# Editing an antibody Fv against an Endozoicomonas HPt domain-containing protein

The site on this HPt domain-containing protein from Endozoicomonas posed a mixed chemical problem. Its largely helical surface carried both hydrophobic side chains, which favor burial, and charged ones, which are costly to strip of water without a suitable partner. An antibody Fv had to accommodate both.

All structures and effects described here were predicted, and none came from measurement.

Target sequence: MIDLGNLQQLTEGDAPLMKTLLDEFLNTTEEDLKCLDTAVEHEKSSEIASLAHRIKGSSMIVGASQLIQLTTELEEAGKQAENDKFSALLSDIRKCYNGVSEAIRNL

Starting Fv: VH: QITLKESGPTLVKPTQTLTLTCTVSGFSLRVADIHWIRQPPGKALEWLGVIWYGGNTDYNAAFMSRLTITKDNSKNQVVLTMNNMDPVDTATYYCARIGVFGFRNIYWGQGTLVTVSS VL: DIQMTQSPSSLSASVGDRVTITCKASQDVGFEFAWYQQKPGKAPKLLIYDAKRRETGVPDRFSGSGYGTDFTFTISSLQPEDIATYFCQQLQEPPLTFGQGTKLEIK

Numbering is sequential along each chain rather than by an antibody scheme, and binder residues are marked heavy or light. Each round edited the reference, meaning the best design so far, and was compared with it. Edits were dropped unless noted as kept.

## Round 1: heavy Tyr53Ile

Heavy Tyr53Ile, in CDR-H2, lowered predicted affinity. The tyrosine had only grazed target Leu10, and isoleucine made no lasting contact. The larger ring may have offered useful reach at the edge of the site.

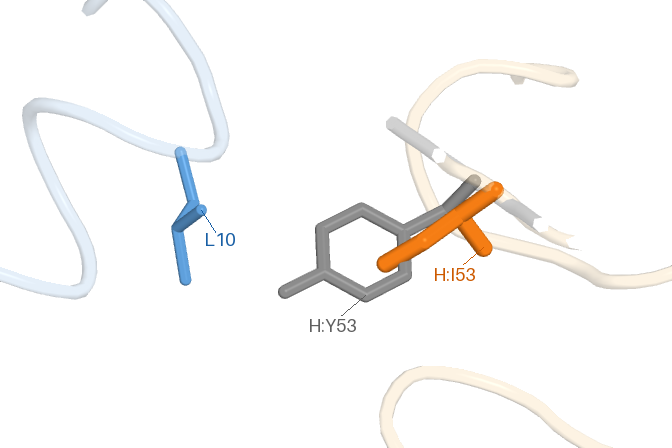
Heavy Tyr53Ile near target Leu10, with the old side chain in gray, the new one in orange and the target residue in blue. Each close-up shows one of several predicted models, with close polar atoms joined by dashes; the text counts only contacts that most of the models share.

## Round 2: light Lys52Tyr

With light Lys52Tyr in CDR-L2, the Fv was expected to be a weaker binder. Lysine had brushed target Glu47, while tyrosine brushed both Glu47 and Leu51. Such light contact perhaps failed to repay the loss of a positive charge near the glutamate.

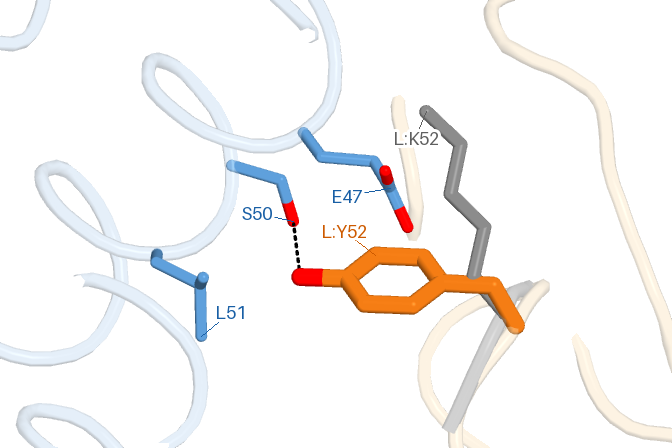
Light Lys52Tyr beside target Glu47, Ser50 and Leu51, with the old binder overlaid on the new pose.

## Round 3: heavy Ser28Asp and heavy Phe101Arg

Predicted affinity fell when heavy Ser28Asp in CDR-H1 was combined with heavy Phe101Arg in CDR-H3. The aspartate kept serine's contact with target Leu17 but lay near the like-charged Asp14. The phenylalanine had rested against target Leu10 and Ile61, whereas arginine only skimmed Ile61. Some light-chain contacts also disappeared. Repulsion, lost hydrophobic packing or both could have been responsible.

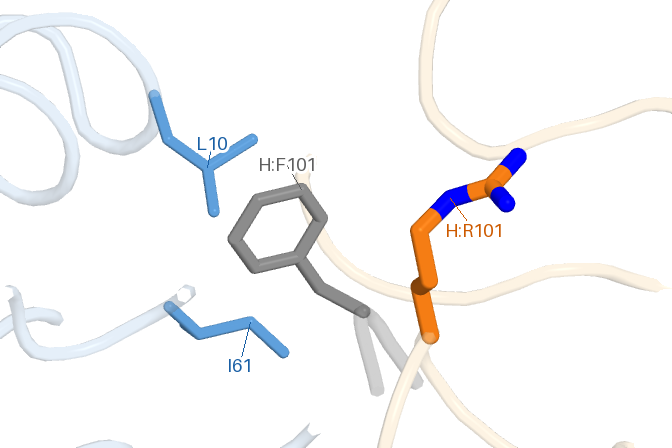
Heavy Phe101Arg with target Leu10 and Ile61.

## Round 4: heavy Arg30Trp

Heavy Arg30Trp, in CDR-H1, gave a lower predicted affinity. Both side chains lay against target Glu12, a loop residue, but only arginine formed a salt bridge with it. This suggested that the charge pair contributed something that bulk could not replace.

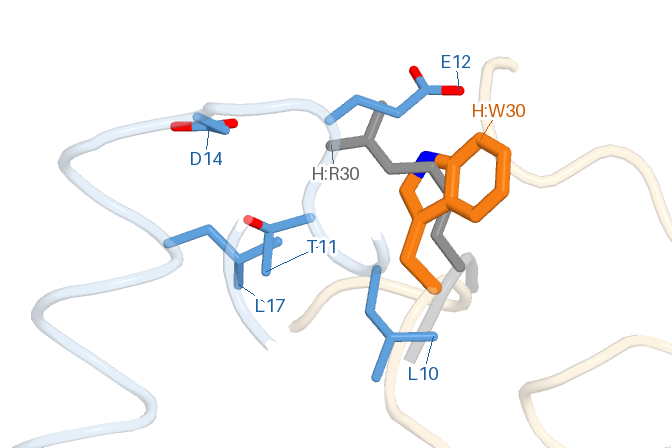
Heavy Arg30Trp among target Leu10, Thr11, Glu12, Asp14 and Leu17.

## Round 5: heavy Tyr53Leu and light Asp50Glu

The design carrying heavy Tyr53Leu and light Asp50Glu was expected to be a much weaker binder. In the reference, the tyrosine lightly touched target Leu10, and the CDR-L2 aspartate formed a salt bridge with target Arg54 close to Asp32. The variant could not be placed reliably on the target, so its contacts were unknown, and neither edit could be blamed alone.

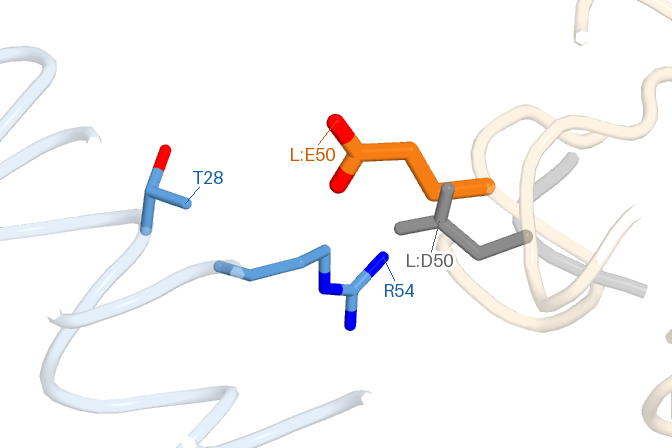
Light Asp50Glu with target Thr28 and Arg54.

## Round 6: light Arg53Lys

Light Arg53Lys, in CDR-L2, left predicted affinity about the same. Lysine lost arginine's hydrogen bond to the backbone of target Glu31, but it still lay against that residue, paired with target Asp32 and sat near the like-charged Arg54. The hydrogen bond appeared dispensable here. The reference retained arginine.

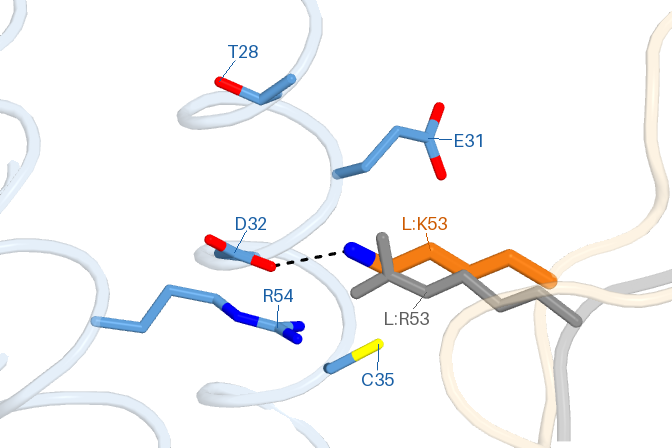
Light Arg53Lys among target Thr28, Glu31, Asp32, Cys35 and Arg54.

## Round 7: heavy Gly99Pro

Heavy Gly99Pro, in CDR-H3, raised predicted affinity. Neither glycine nor proline made a persistent contact with the target, but the pose shifted. Heavy Phe101 left target Leu10, took over from heavy Phe103 against target Glu24 and Phe25, and gained a hydrogen bond from its backbone to target Thr28.

Proline restricts the backbone where glycine leaves it flexible, so the edit probably acted through loop shape, presenting the nearby ring differently. It was kept in the new reference.

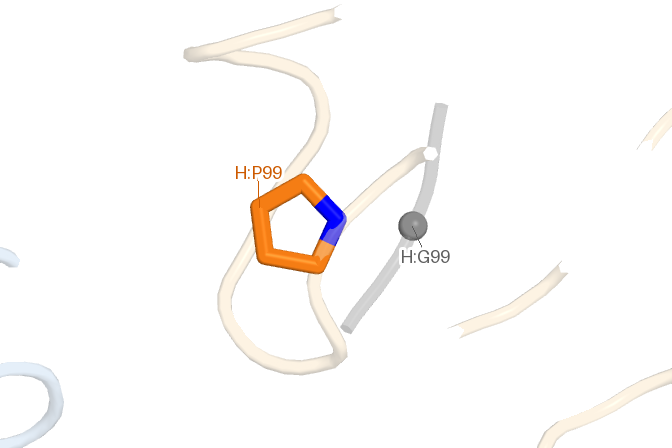
Heavy Gly99Pro, with no target residue near enough to be drawn.

## Round 8: heavy Phe101Arg

Heavy Phe101Arg, now made alone, lowered predicted affinity sharply. The ring had nestled among target Leu21, Glu24, Phe25, Ser58, Ile61 and Val62. Arginine retained only Ile61, and the backbone hydrogen bond to target Thr28 was gone. A charged side chain seemed poorly suited to this largely nonpolar patch, where burial would cost it its surrounding water.

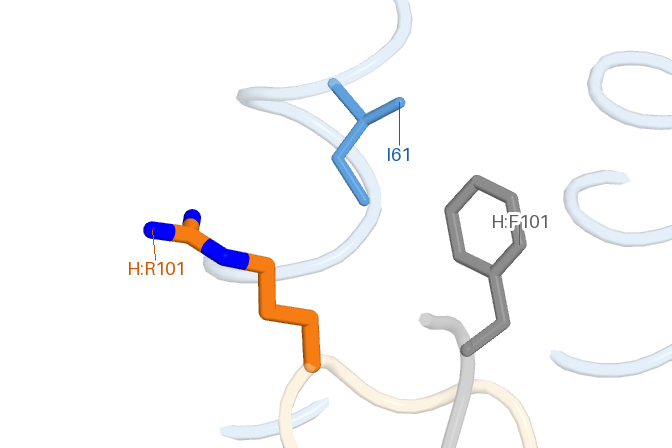
Heavy Phe101Arg beside target Ile61, with the old binder overlaid on the new pose.

## Round 9: light Gly30Glu and light Arg53Lys

Together, light Gly30Glu and light Arg53Lys were expected to make a stronger binder. In CDR-L1, glycine had scarcely reached target Ser50, whereas glutamate lay against it and formed a hydrogen bond. Neighboring light Phe31 also gained contact with that serine.

Lysine gave up the hydrogen bond to the backbone of target Glu31, preserved the salt bridge to its side chain and added one to target Asp32, though near the positive Arg54. Either set of polar contacts could have helped, and this round did not separate them. Both edits were kept.

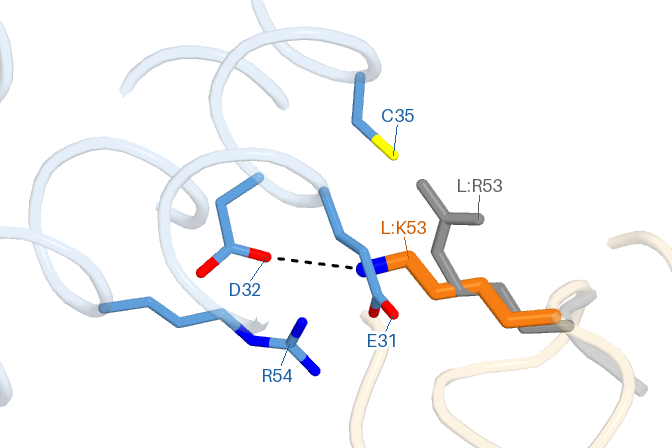
Light Arg53Lys with target Glu31, Asp32, Cys35 and Arg54.

## Round 10: heavy Val31Asp and heavy Arg104Asn

Predicted affinity was far lower with heavy Val31Asp and heavy Arg104Asn. The CDR-H1 valine had sat against target Leu10, Leu17 and Leu21, and the CDR-H3 arginine had formed a salt bridge with target Glu31. No trustworthy pose emerged for the variant. Placing an acid among leucines and removing a charge pair were both plausible costs.

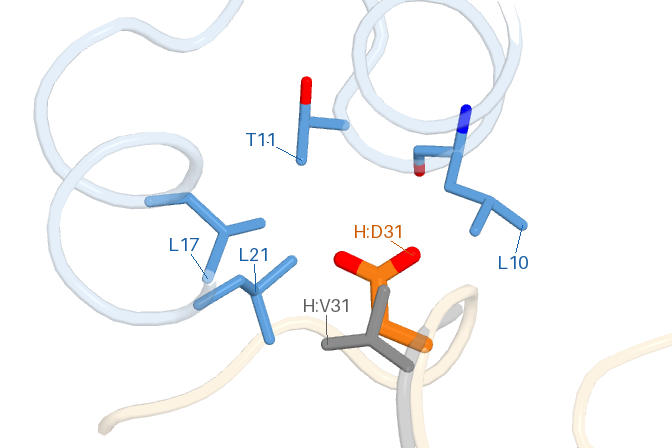
Heavy Val31Asp near target Leu10, Thr11, Leu17 and Leu21, with the variant overlaid on the earlier design's pose.

## Round 11: heavy Val100Thr

Heavy Val100Thr, in CDR-H3, was expected to weaken binding. Valine had leaned on target Ile61, while threonine found no stable partner. Heavy Phe101 also moved from target Leu21, Glu24 and Phe25 toward Leu10. Because threonine resembles valine in shape, its polar hydroxyl was the likely cause of the disturbance.

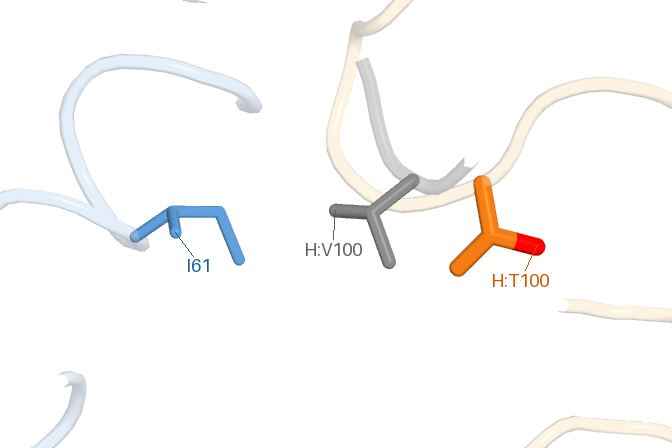
Heavy Val100Thr beside target Ile61.

## Round 12: light Lys53Asn

Predicted affinity was essentially unchanged by light Lys53Asn. Lysine's salt bridges to target Glu31 and Asp32 vanished, and asparagine only grazed Glu31. New packing of light Tyr49 on target Glu31, along with relief of repulsion from target Arg54, may have offset the loss. Lysine stayed in the reference.

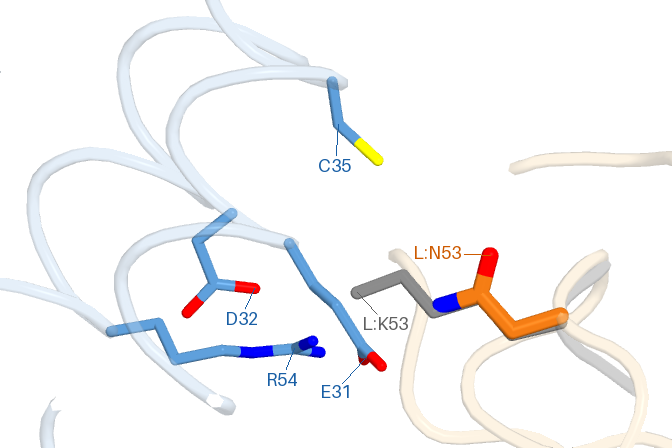
Light Lys53Asn with target Glu31, Asp32, Cys35 and Arg54.

## Round 13: light Lys53Arg

Light Lys53Arg, a return to the starting residue, lowered predicted affinity. Arginine preserved the salt bridges to target Glu31 and Asp32 and added a hydrogen bond to the Glu31 backbone, so local contacts did not explain the result. Elsewhere, heavy Phe101 lost its backbone hydrogen bond to target Thr28. Since the two residues had tied in round 6, the preference for lysine apparently depended on the surrounding design.

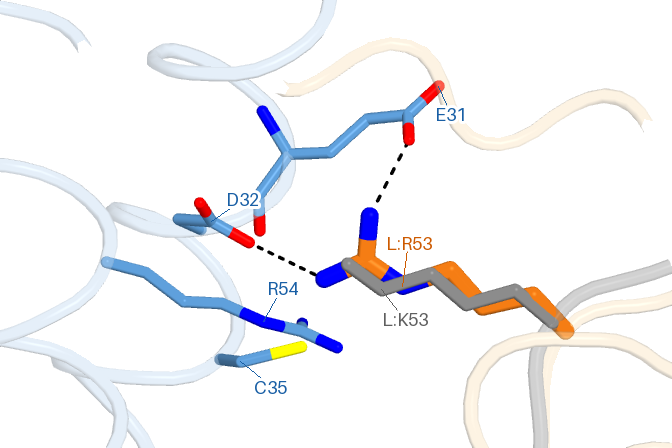
Light Lys53Arg among target Glu31, Asp32, Cys35 and Arg54.

## Round 14: heavy Val31Trp and light Lys53Asn

Heavy Val31Trp with light Lys53Asn was expected to give a far weaker binder. Valine had contacted target Leu10, Leu17 and Leu21, and lysine had paired with target Glu31 and Asp32, but the variant's placement was too uncertain to assign contacts. The asparagine alone had been neutral in round 12, which pointed to tryptophan, probably too bulky to fit against the leucines.

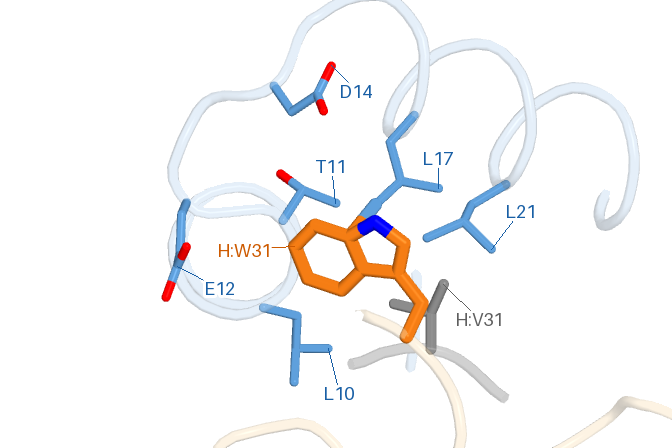
Heavy Val31Trp with nearby target residues including Leu10, Leu17 and Leu21.

## Round 15: light Asp50Thr

Light Asp50Thr caused a large drop in predicted affinity. Aspartate's packing and salt bridge with target Arg54 gave way to a hydrogen bond. Although threonine removed a negative charge near target Glu31 and Asp32, the pairing with Arg54 seemed to be worth much more than that relief.

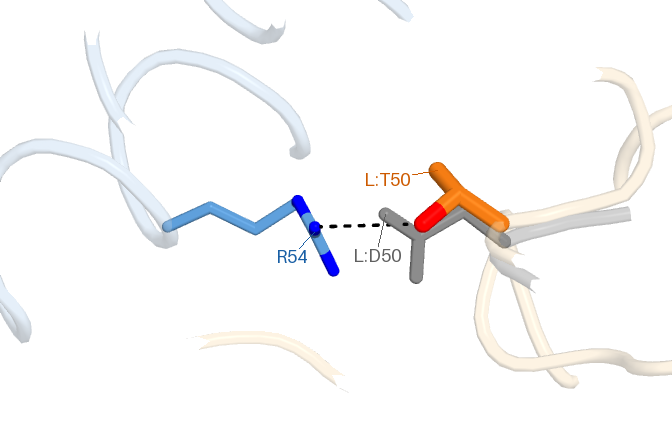
Light Asp50Thr beside target Arg54.

## Round 16: heavy Val100Ile

Predicted affinity was higher with heavy Val100Ile. Valine had touched target Ile61, whereas isoleucine settled against target Leu21. Isoleucine remains branched and nonpolar but is one carbon larger, and that reach probably improved the fit. Read alongside the threonine edit, this suggested a preference for a hydrophobic side chain. The edit was kept.

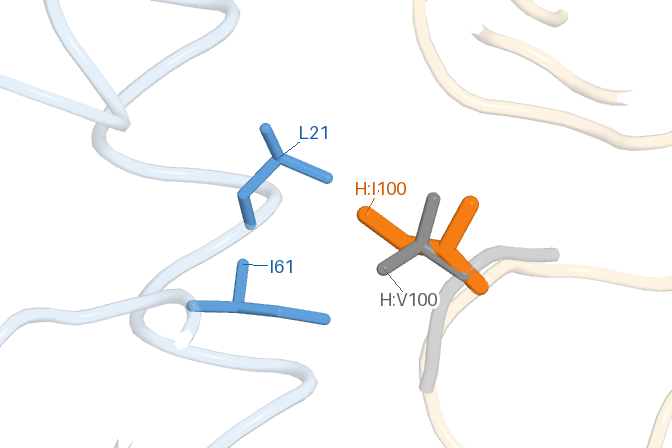
Heavy Val100Ile with target Leu21 and Ile61.

## Round 17: heavy Phe101His

With heavy Phe101His, the Fv was expected to be a much weaker binder. Histidine held none of phenylalanine's contacts with target Leu21, Glu24, Phe25, Ser58, Ile61 and Val62. Heavy Ile100 also lost target Leu21, and heavy Arg104 lost its salt bridge to target Glu31. Aromaticity alone appeared insufficient: like arginine, histidine was probably too polar for this patch.

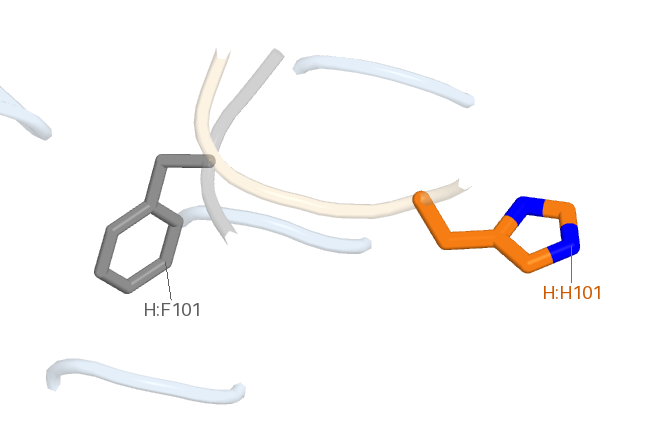
Heavy Phe101His, with the old binder overlaid on the new pose and no target residue close enough to be drawn.

## Round 18: heavy Arg104Gly and light Glu30Asp

Heavy Arg104Gly and light Glu30Asp together left predicted affinity far lower. Glycine offered a backbone hydrogen bond to target Thr28 in place of the salt bridge to Glu31. The shorter aspartate lost the hydrogen bond to target Ser50 and hardly touched it. Heavy Ile100 and heavy Phe101 both came away from target Leu21. Lost polar contacts and a rearranged CDR-H3 may each have contributed, but neither edit was tested alone.

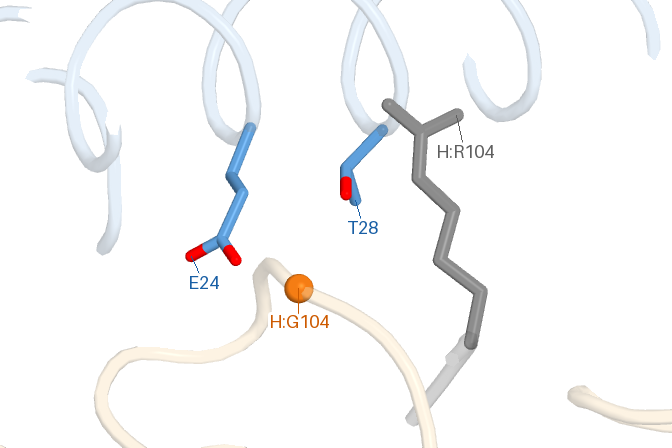
Heavy Arg104Gly near target Glu24 and Thr28, with the old binder overlaid on the new pose.

## The final design: heavy Gly99Pro and Val100Ile, light Gly30Glu and Arg53Lys

The reference established in round 16 was the best design overall. Its predicted affinity was far higher than that of the starting Fv, and its interface was modelled with confidence.

Final Fv: VH: QITLKESGPTLVKPTQTLTLTCTVSGFSLRVADIHWIRQPPGKALEWLGVIWYGGNTDYNAAFMSRLTITKDNSKNQVVLTMNNMDPVDTATYYCARIPIFGFRNIYWGQGTLVTVSS VL: DIQMTQSPSSLSASVGDRVTITCKASQDVEFEFAWYQQKPGKAPKLLIYDAKKRETGVPDRFSGSGYGTDFTFTISSLQPEDIATYFCQQLQEPPLTFGQGTKLEIK

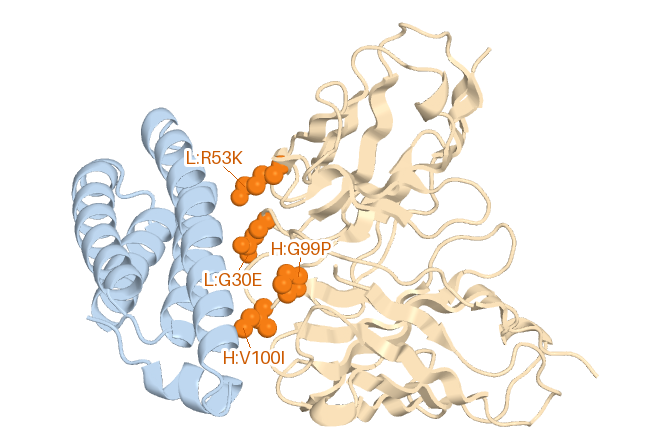
The whole final complex, with the target in pale blue, the binder in pale orange and the side chains that differ from the start as orange spheres.

## What this target wanted from a binder

The predictions favored a hydrophobic center supplied by the heavy chain. Heavy Phe101 covered the patch around target Leu21, Phe25, Ile61 and Val62, supported by a branched nonpolar residue at heavy 100, preferably isoleucine. Heavy Pro99 seemed to shape that loop without contacting the target. Compact heavy Val31 fitted against target Leu17 and Leu21, and heavy Tyr53 reached target Leu10.

Around this center, the predictions favored matched polar partners, most clearly light Asp50 for target Arg54 and heavy Arg30 for target Glu12. Heavy Arg104 opposite target Glu31 and light Glu30 at target Ser50 were supported only by combined edits. At light 53, lysine and asparagine fared alike, so a positive charge seemed optional. Light Phe31 and light Tyr67 lay along target Glu47 and Ser50 but were never varied.

The predictions argued against polar side chains at heavy 100 and 101, great bulk and possibly negative charge at heavy 31, and giving up the salt bridges to target Arg54 or Glu12.